# Side-chain replacements in a minibinder against an Acinetobacter HTH arsR-type protein

The binder covers a largely helical surface of its target, an HTH arsR-type domain-containing protein from Acinetobacter. Residues near the N-terminus join those of a later helical segment to form a patch of aromatic and aliphatic side chains mixed with polar and charged ones.

Target sequence: MDQTDFFKCLSDPTRLDILKLVMLKQNVCVCEFSSFLELSQPKISRHLALLRNLSILLDQRQGQWVYYRLNPDLPAWAKSVLNIIQQESILENQSGKSCMIPISCE

Starting binder, 64 residues in two helices: NKEKKEELFIAFAAAFIRSQLILRLLEKEAKKNNDKEGQKDVKEGFKLLKKFMKGFEEFFKAMQ

Predicted structure:
């Protein structure tokens, strides 16, 4: 994975918010992203496709639903950047939107 | 060398992400307080951050 492509992917605020949710909940479907981020499912799916194409997220089908989780095999430098996002998200939750775990798609 | 390039990338990426999150928090606070001067300052901050992002992308790409 090219570091420049990784950085470009993370520079988008929506994709940052997607990653924050996945790091918090660890296994998230499109409807959960759509509900928590207040964005349409087609828009969320486009961002998820970009993250999947770079192998930042992995998708897994569970019944009729597709769930996303972080790729555990990401390079150490990529994991280091994601850890920074996670730490900053904790501070944002204390000052911004409440730390809510969305209802699952079930 | 490769290790130094990775440390540099992580440092710049971290600085960008932290700055973006701080600006988002300051924007929220300025809107909550109806601070028009603060809102203007945050918008200028986002402009500068966007220029930083483009400069970093070009710089790091040239190092590869």
């Amino acid at each position: 994975m090219d570091q420049t492509d990784f950085f470009k992917c993370l520079s988008d605020p929506t994709r940052l918010d997607i990653l924050k949710l996945v790091m918090l909940k660890q296994n998230v479907c499109v409807c959960e992203f759509s509900s928590f981020l207040e964005l349409s499912q087609p828009k969320i799916s486009r961002h998820l496709a970009l993250l999947r194409n770079l192998s930042i997220l992995l998708d897994q089908r569970q019944g009729q639903w597709v769930y996303y989780r972080l790729n555990p095999d990401l390079p150490a430098w990529a994991k280091s950047v994601l850890n920074i996002i996670q730490q900053e998200s904790i501070l944002e939750n204390q000052s911004g939107k409440s730390c809510m775990i969305p209802i699952s798609c079930e | 060398n490769k290790e130094k390039k990775e440390e540099l990338f992580i440092a710049f990426a971290a600085a960008f992400i932290r700055s973006q999150l701080i600006l988002r928090l300051l924007e929220k606070e300025a809107k909550k307080n109806n601070d028009k001067e603060g809102q203007k300052d945050v918008k200028e901050g986002f402009k500068l951050l966007k220029k930083f992002m483009k400069g970093f992308e070009e710089f790091f790409k040239a190092m590869q």

All structures and binding effects described here are computed, and none of the binders has been made or assayed. Each candidate carries script-chosen replacements in the incumbent, the best design so far, and is compared with it.

## 1. F9N and R18N

Binder Phe9 rests against target Gln3, Phe6, Phe7 and Trp77, while binder Arg18 touches target Ile84 and forms a salt bridge with Glu88. With both changed to asparagine, predicted binding gets worse. The model cannot place this candidate reliably, but a short, neutral amide probably replaces neither an aromatic face nor a charge.

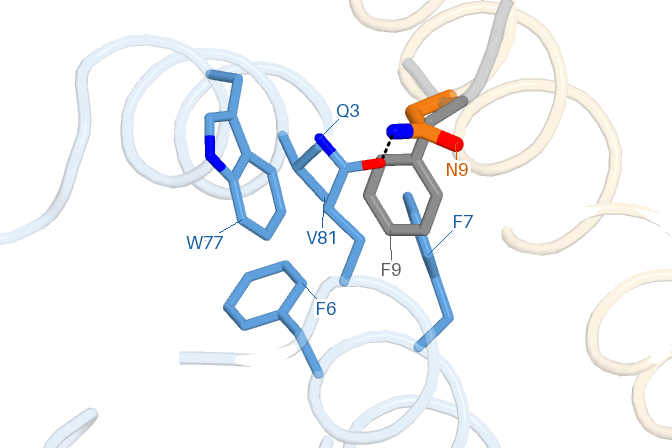
F9N near target Gln3, Phe6, Phe7 and Trp77, with the old side chain gray, the new one orange and target residues blue. Each close-up shows one of several predicted models, with close polar atoms joined by dashes; some don't hold up in repeat predictions, and the text doesn't count them.

## 2. L21Y and D41N

Binder Leu21 lies against target Glu88, and binder Asp41, in helix 2, has no persistent partner. Together the replacements give a predicted affinity that is roughly conserved, and the starting design stays. The modelled position is too uncertain to show what the tyrosine touches.

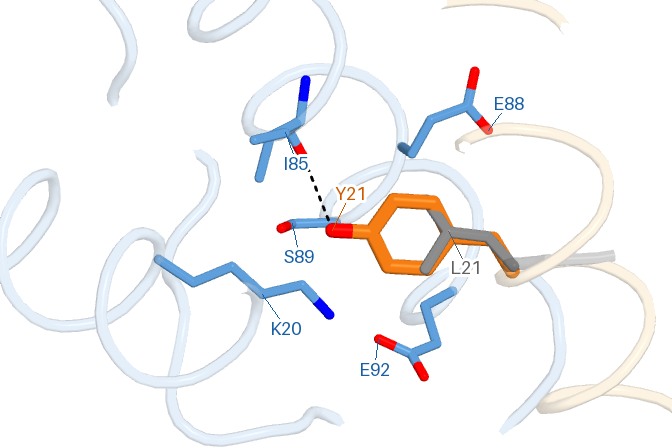
L21Y near target Lys20, Ile85, Glu88 and Glu92.

## 3. F9K and F56L

Binder Phe9 and Phe56 reach target Phe7 from different helices, with Phe9 also meeting target Gln3, Phe6 and Trp77. Per the model, binding moves downward. No dependable pose emerges, although a lysine among aromatic rings and a smaller side chain at position 56 could each weaken packing.

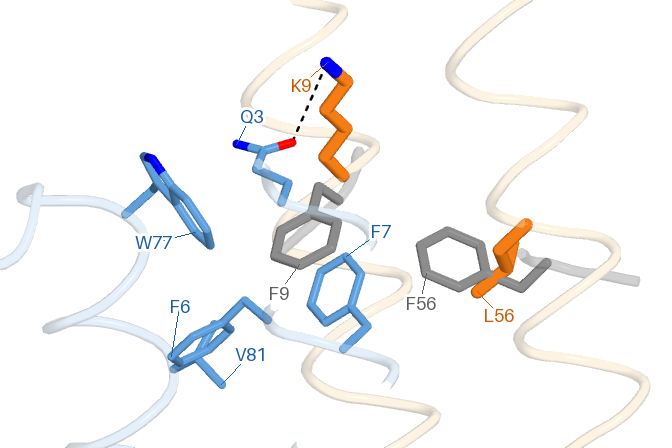
F9K and F56L near target Phe6, Phe7 and Trp77.

## 4. L25Q

Binder Leu25, in helix 1, touches target Glu92. The L25Q candidate shows essentially unchanged computed binding and is not retained. Its placement is uncertain, but the result suggests that a nonpolar contact with this glutamate contributes little.

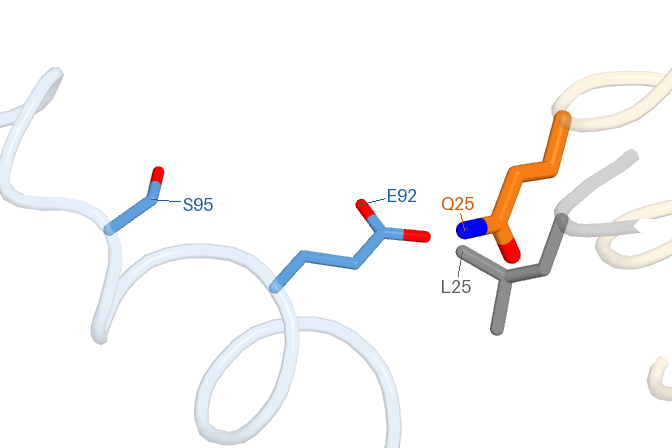
L25Q near target Glu92 and Ser95.

## 5. E6P, I10L, Q20F and R24K

Binder Glu6 grazes target Gln3 and Trp77, and binder Ile10 sits on target Trp77, Ser80 and Val81. Binder Gln20 hydrogen-bonds to the backbone of target Ser11, and binder Arg24 pairs with target Asp17 and Glu92. With these four replacements, predicted binding gets worse. The new contacts are unresolved. Proline may disturb helix 1, but its effect cannot be separated from the others.

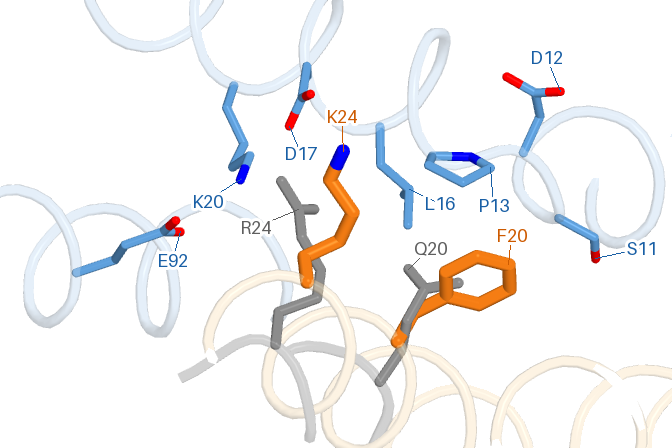
Q20F and R24K near target Ser11, Pro13, Leu16, Asp17 and Glu92.

## 6. Q20I and F60L

Binder Gln20 hydrogen-bonds to the backbone of target Ser11, and binder Phe60, in helix 2, leans on target Gln3. The replacements give a predicted affinity that is greatly improved, and this candidate becomes the incumbent.

Ile20 trades the hydrogen bond for packing against target Ser11, Pro13 and Leu16, while Leu60 meets target Thr4. Binder Ile17, Phe46 and Lys61 gain contacts with target Leu10, Pro13 and Thr4, respectively, although binder Phe16 leaves target Ser11. A compact aliphatic side chain plausibly suits the proline and leucine surface better than an amide does, but either replacement could carry the gain.

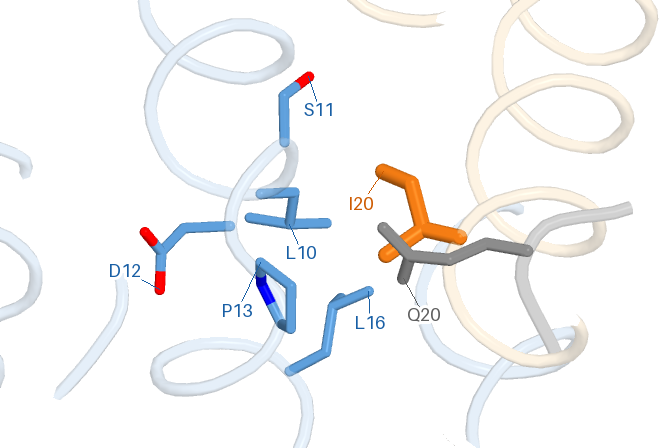
Q20I near target Leu10, Ser11, Pro13 and Leu16.

## 7. F9N, A14Y, I17L and L60Q

Binder Phe9 occupies the target's aromatic cluster, and binder Ile17 contacts target Leu10, Leu16 and Ile85. Binder Ala14 and Leu60 touch target Ile84 and Thr4, respectively. Modelled binding moves sharply downward, with no trustworthy pose. Removing the Phe9 ring and crowding a tyrosine into an alanine's space are both plausible causes.

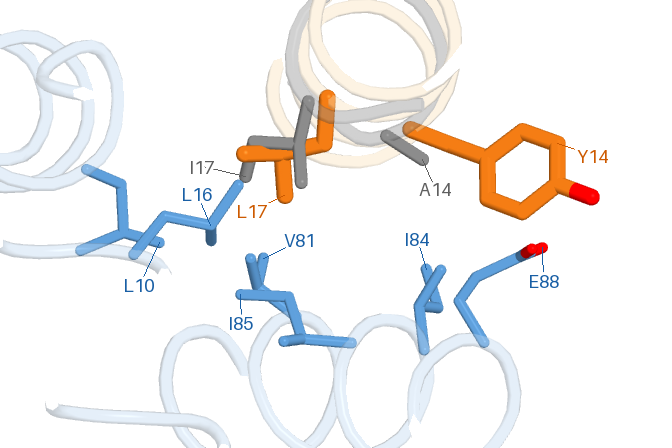
I17L and A14Y near target Leu10, Leu16, Ile84 and Ile85.

## 8. I10M and Q64E

Binder Ile10 lies on target Trp77 and Ser80, and the binder's terminal Gln64 hydrogen-bonds to target Asp2 and Thr4. This candidate shows greatly reduced predicted binding.

Met10 keeps only target Ser80, Glu64 has no lasting contact, and neighbouring packing shifts, with binder Ala14 leaving target Ile84. Flexible methionine may fit less snugly than isoleucine. Glutamate, meanwhile, lacks the amide's hydrogen-bond donor and may be repelled by target Asp2.

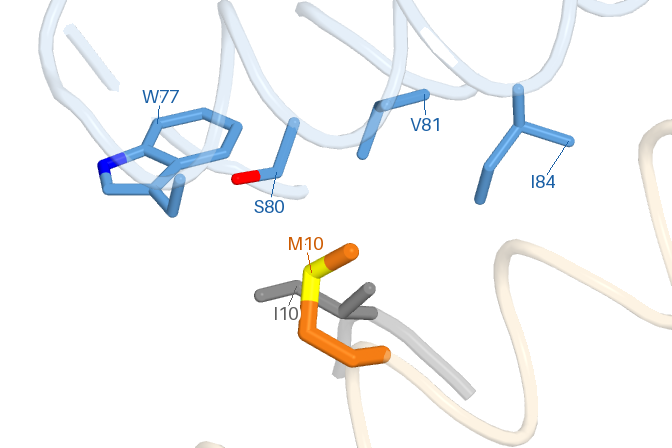
I10M near target Trp77, Ser80, Val81 and Ile84.

## 9. E6D

In the incumbent, binder Glu6 rests against target Trp77. With E6D, predicted binding gets better, and the replacement is carried forward. Asp6 keeps the tryptophan contact and adds a hydrogen bond to target Gln3. Because the charge is unchanged, the benefit probably comes from the shorter side chain positioning its carboxylate better.

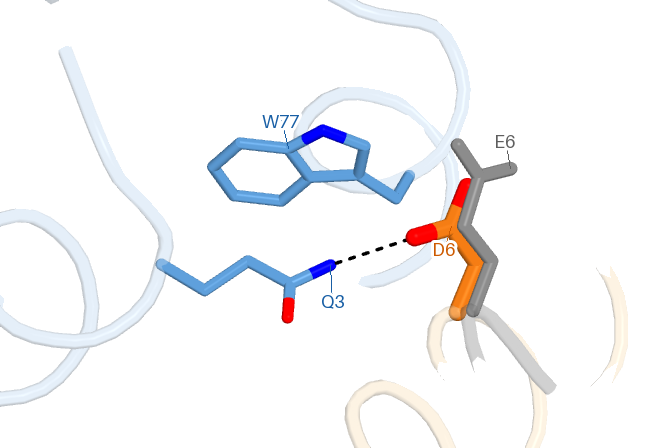
E6D near target Gln3 and Trp77.

## 10. D6M and A13Y

Binder Asp6 engages target Gln3 and Trp77, and binder Ala13 abuts target Phe7. The replacements give a computed affinity that is severely compromised. The complex cannot be modelled with confidence, but methionine is unlikely to keep the hydrogen bond, and tyrosine may be too large for position 13.

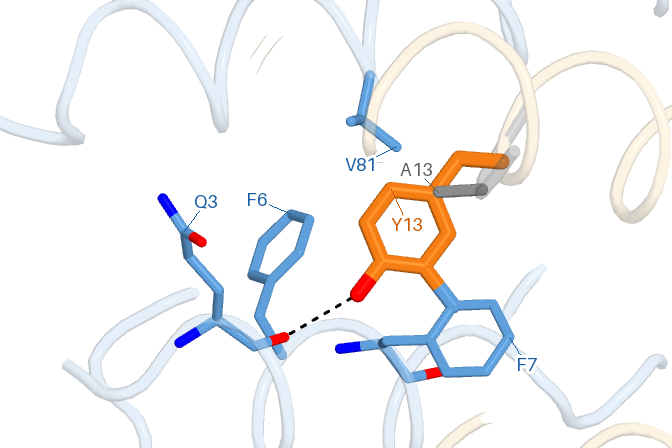
A13Y near target Gln3, Phe6, Phe7 and Val81.

## 11. R24Q and F46R

Binder Arg24 and Phe46 both touch target Pro13, and the arginine forms a salt bridge with target Asp17. Per the model, binding moves upward, so both replacements enter the incumbent.

Gln24 stays on target Pro13 and hydrogen-bonds to Asp17, whereas Arg46 makes no sustained contact. These contacts do not readily explain the gain.

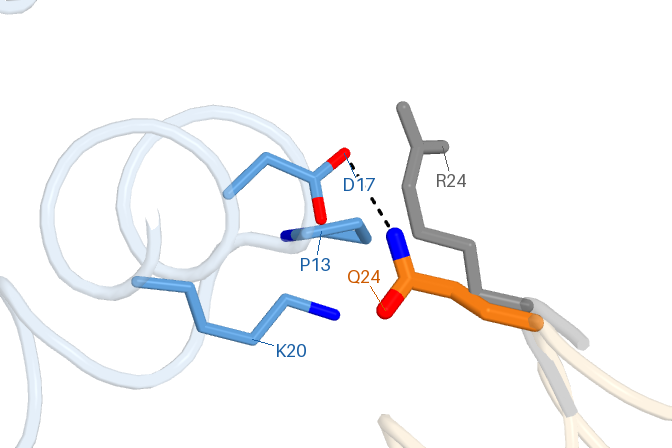
R24Q near target Pro13, Asp17 and Lys20.

## 12. F16N, Q24R, L25M and E57I

Binder Phe16 touches target Phe7, and binder Glu57 lies against target Phe7 and Lys8. Binder Gln24 engages target Pro13 and Asp17, while binder Leu25 now has no regular partner. This candidate shows improved predicted binding, and all four replacements are kept.

Asn16 still touches target Phe7 and adds a hydrogen bond to Ser11. Arg24 restores the salt bridge to target Asp17, though close to the like-charged Lys20, and Met25 remains unengaged. Ile57 keeps the glutamate's partners, and binder Ala13 shifts from target Phe7 to Val81. The new hydrogen bond and a more hydrophobic neighbour for target Phe7 at position 57 may both help, but neither is isolated.

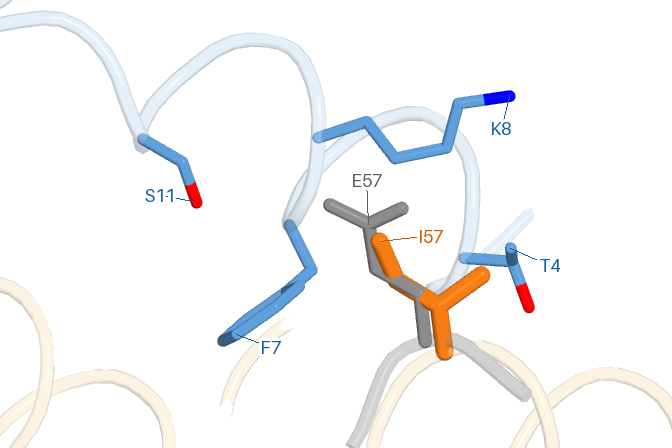
E57I near target Thr4, Phe7, Lys8 and Ser11.

## 13. F52D

Binder Phe52, in helix 2, only brushes target Phe7. With F52D, predicted binding gets much worse. Asp52 has no stable target contact, and so marginal an interface change hardly explains the loss. The phenylalanine may instead support packing between the binder's helices, which a small charged residue would disrupt.

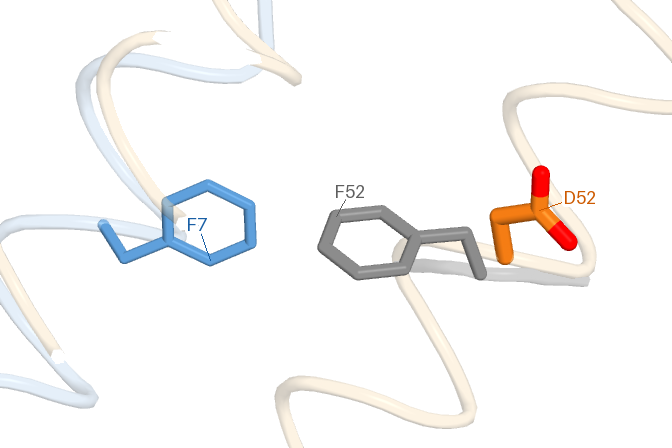
F52D near target Phe7.

## 14. F9L and R18H

Binder Phe9 contacts target Gln3, Phe6, Phe7, Trp77 and Val81, and binder Arg18 forms a salt bridge with target Glu88. The replacements give a predicted affinity that is much weaker.

Leu9 no longer reaches target Phe6 or Val81, His18 offers target Glu88 a hydrogen bond in place of the salt bridge, and binder Phe56 loses target Phe7. Leucine probably underfills the aromatic site, although the lost charge may also matter.

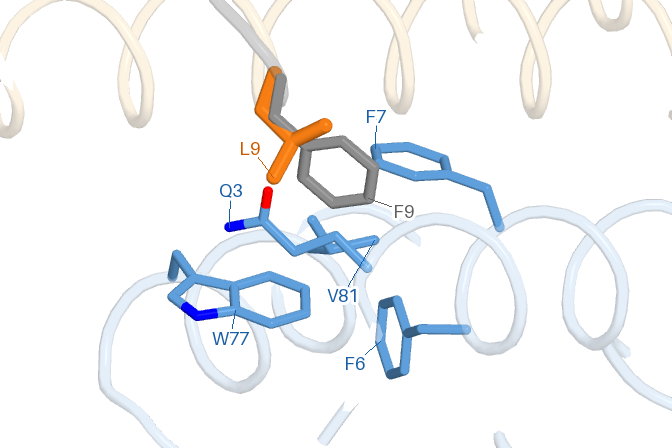
F9L near target Gln3, Phe6, Phe7, Trp77 and Val81.

## 15. K28R and F56L

Binder Lys28 has no consistent target contact, while binder Phe56 rests on target Phe7. Relative to the incumbent, modelled binding moves downward.

Arg28 merely grazes target Asn93, and Leu56 falls out of contact. Binder Met53 and Ile57 also lose target Ser11 and Lys8, respectively. Helix 2 appears to sit less closely without the ring, consistent with candidate 3, though F56L is accompanied by another replacement in both.

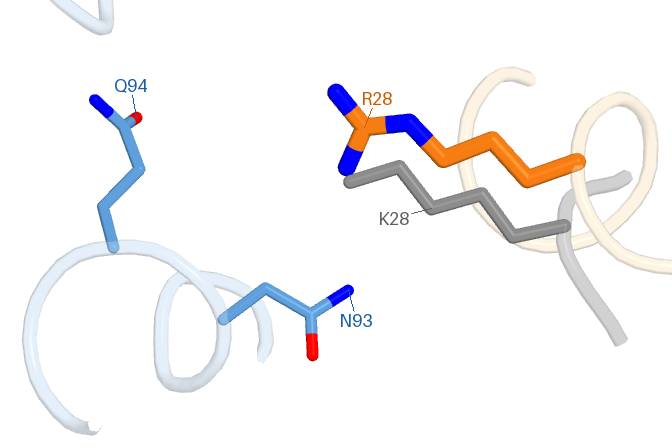
K28R near target Asn93 and Gln94.

## 16. A13V and N16F

Binder Ala13 touches target Val81, and binder Asn16 contacts target Phe7 and hydrogen-bonds to Ser11. This candidate shows greatly reduced predicted binding.

Val13 touches target Phe7 and Val81, Phe16 meets target Phe7 and Ser11 without the hydrogen bond, and binder Phe12 also reaches target Phe7. The added contacts may reflect crowding. Earlier incumbents accommodate Phe16, which casts suspicion on the valine, but the lost hydrogen bond could also contribute.

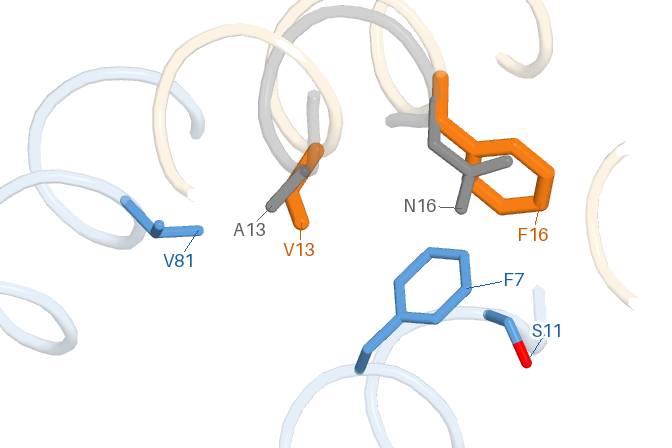
N16F and A13V near target Phe7, Ser11 and Val81.

## The resulting design and what the predictions favor

Candidate 12 is the best design overall, with a confidently modelled interface and far better predicted binding than the start. It carries E6D, F16N, Q20I, L25M, F46R, E57I and F60L.

Final sequence: NKEKKDELFIAFAAANIRSILILRMLEKEAKKNNDKEGQKDVKEGRKLLKKFMKGFIEFLKAMQ

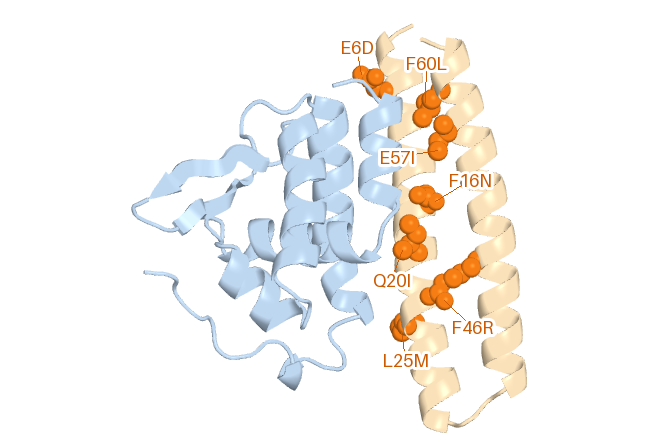
The final complex, with the target pale blue, the binder pale orange and side chains that differ from the start shown as orange spheres.

The predictions favor a closely fitted hydrophobic face on binder helix 1. Phe9 fills the site lined by target Phe6, Phe7, Trp77 and Val81. Binder isoleucines at positions 10, 17 and 20 cover the surface from target Trp77 to Pro13, and alanines at 13 and 14 appear to allow close approach. From helix 2, binder Met53, Phe56, Ile57 and Leu60 surround target Phe7 with nonpolar side chains.

Around this core, the favored polar residues have specific partners: binder Asp6, Asn16 and Gln64 hydrogen-bond to target Gln3, Ser11 and the Asp2/Thr4 pair, respectively, and binder Arg18 pairs with target Glu88. Either arginine or glutamine at binder position 24 can engage target Asp17. Only E6D is isolated as a gain, so most of these preferences are inferred from combined replacements.

The predictions argue against smaller or polar substitutes for binder Phe9, added bulk at positions 13 and 14, loss of the Phe56 ring and an acidic side chain beside target Asp2. They also disfavor aspartate in place of binder Phe52, despite its slight contact with the target.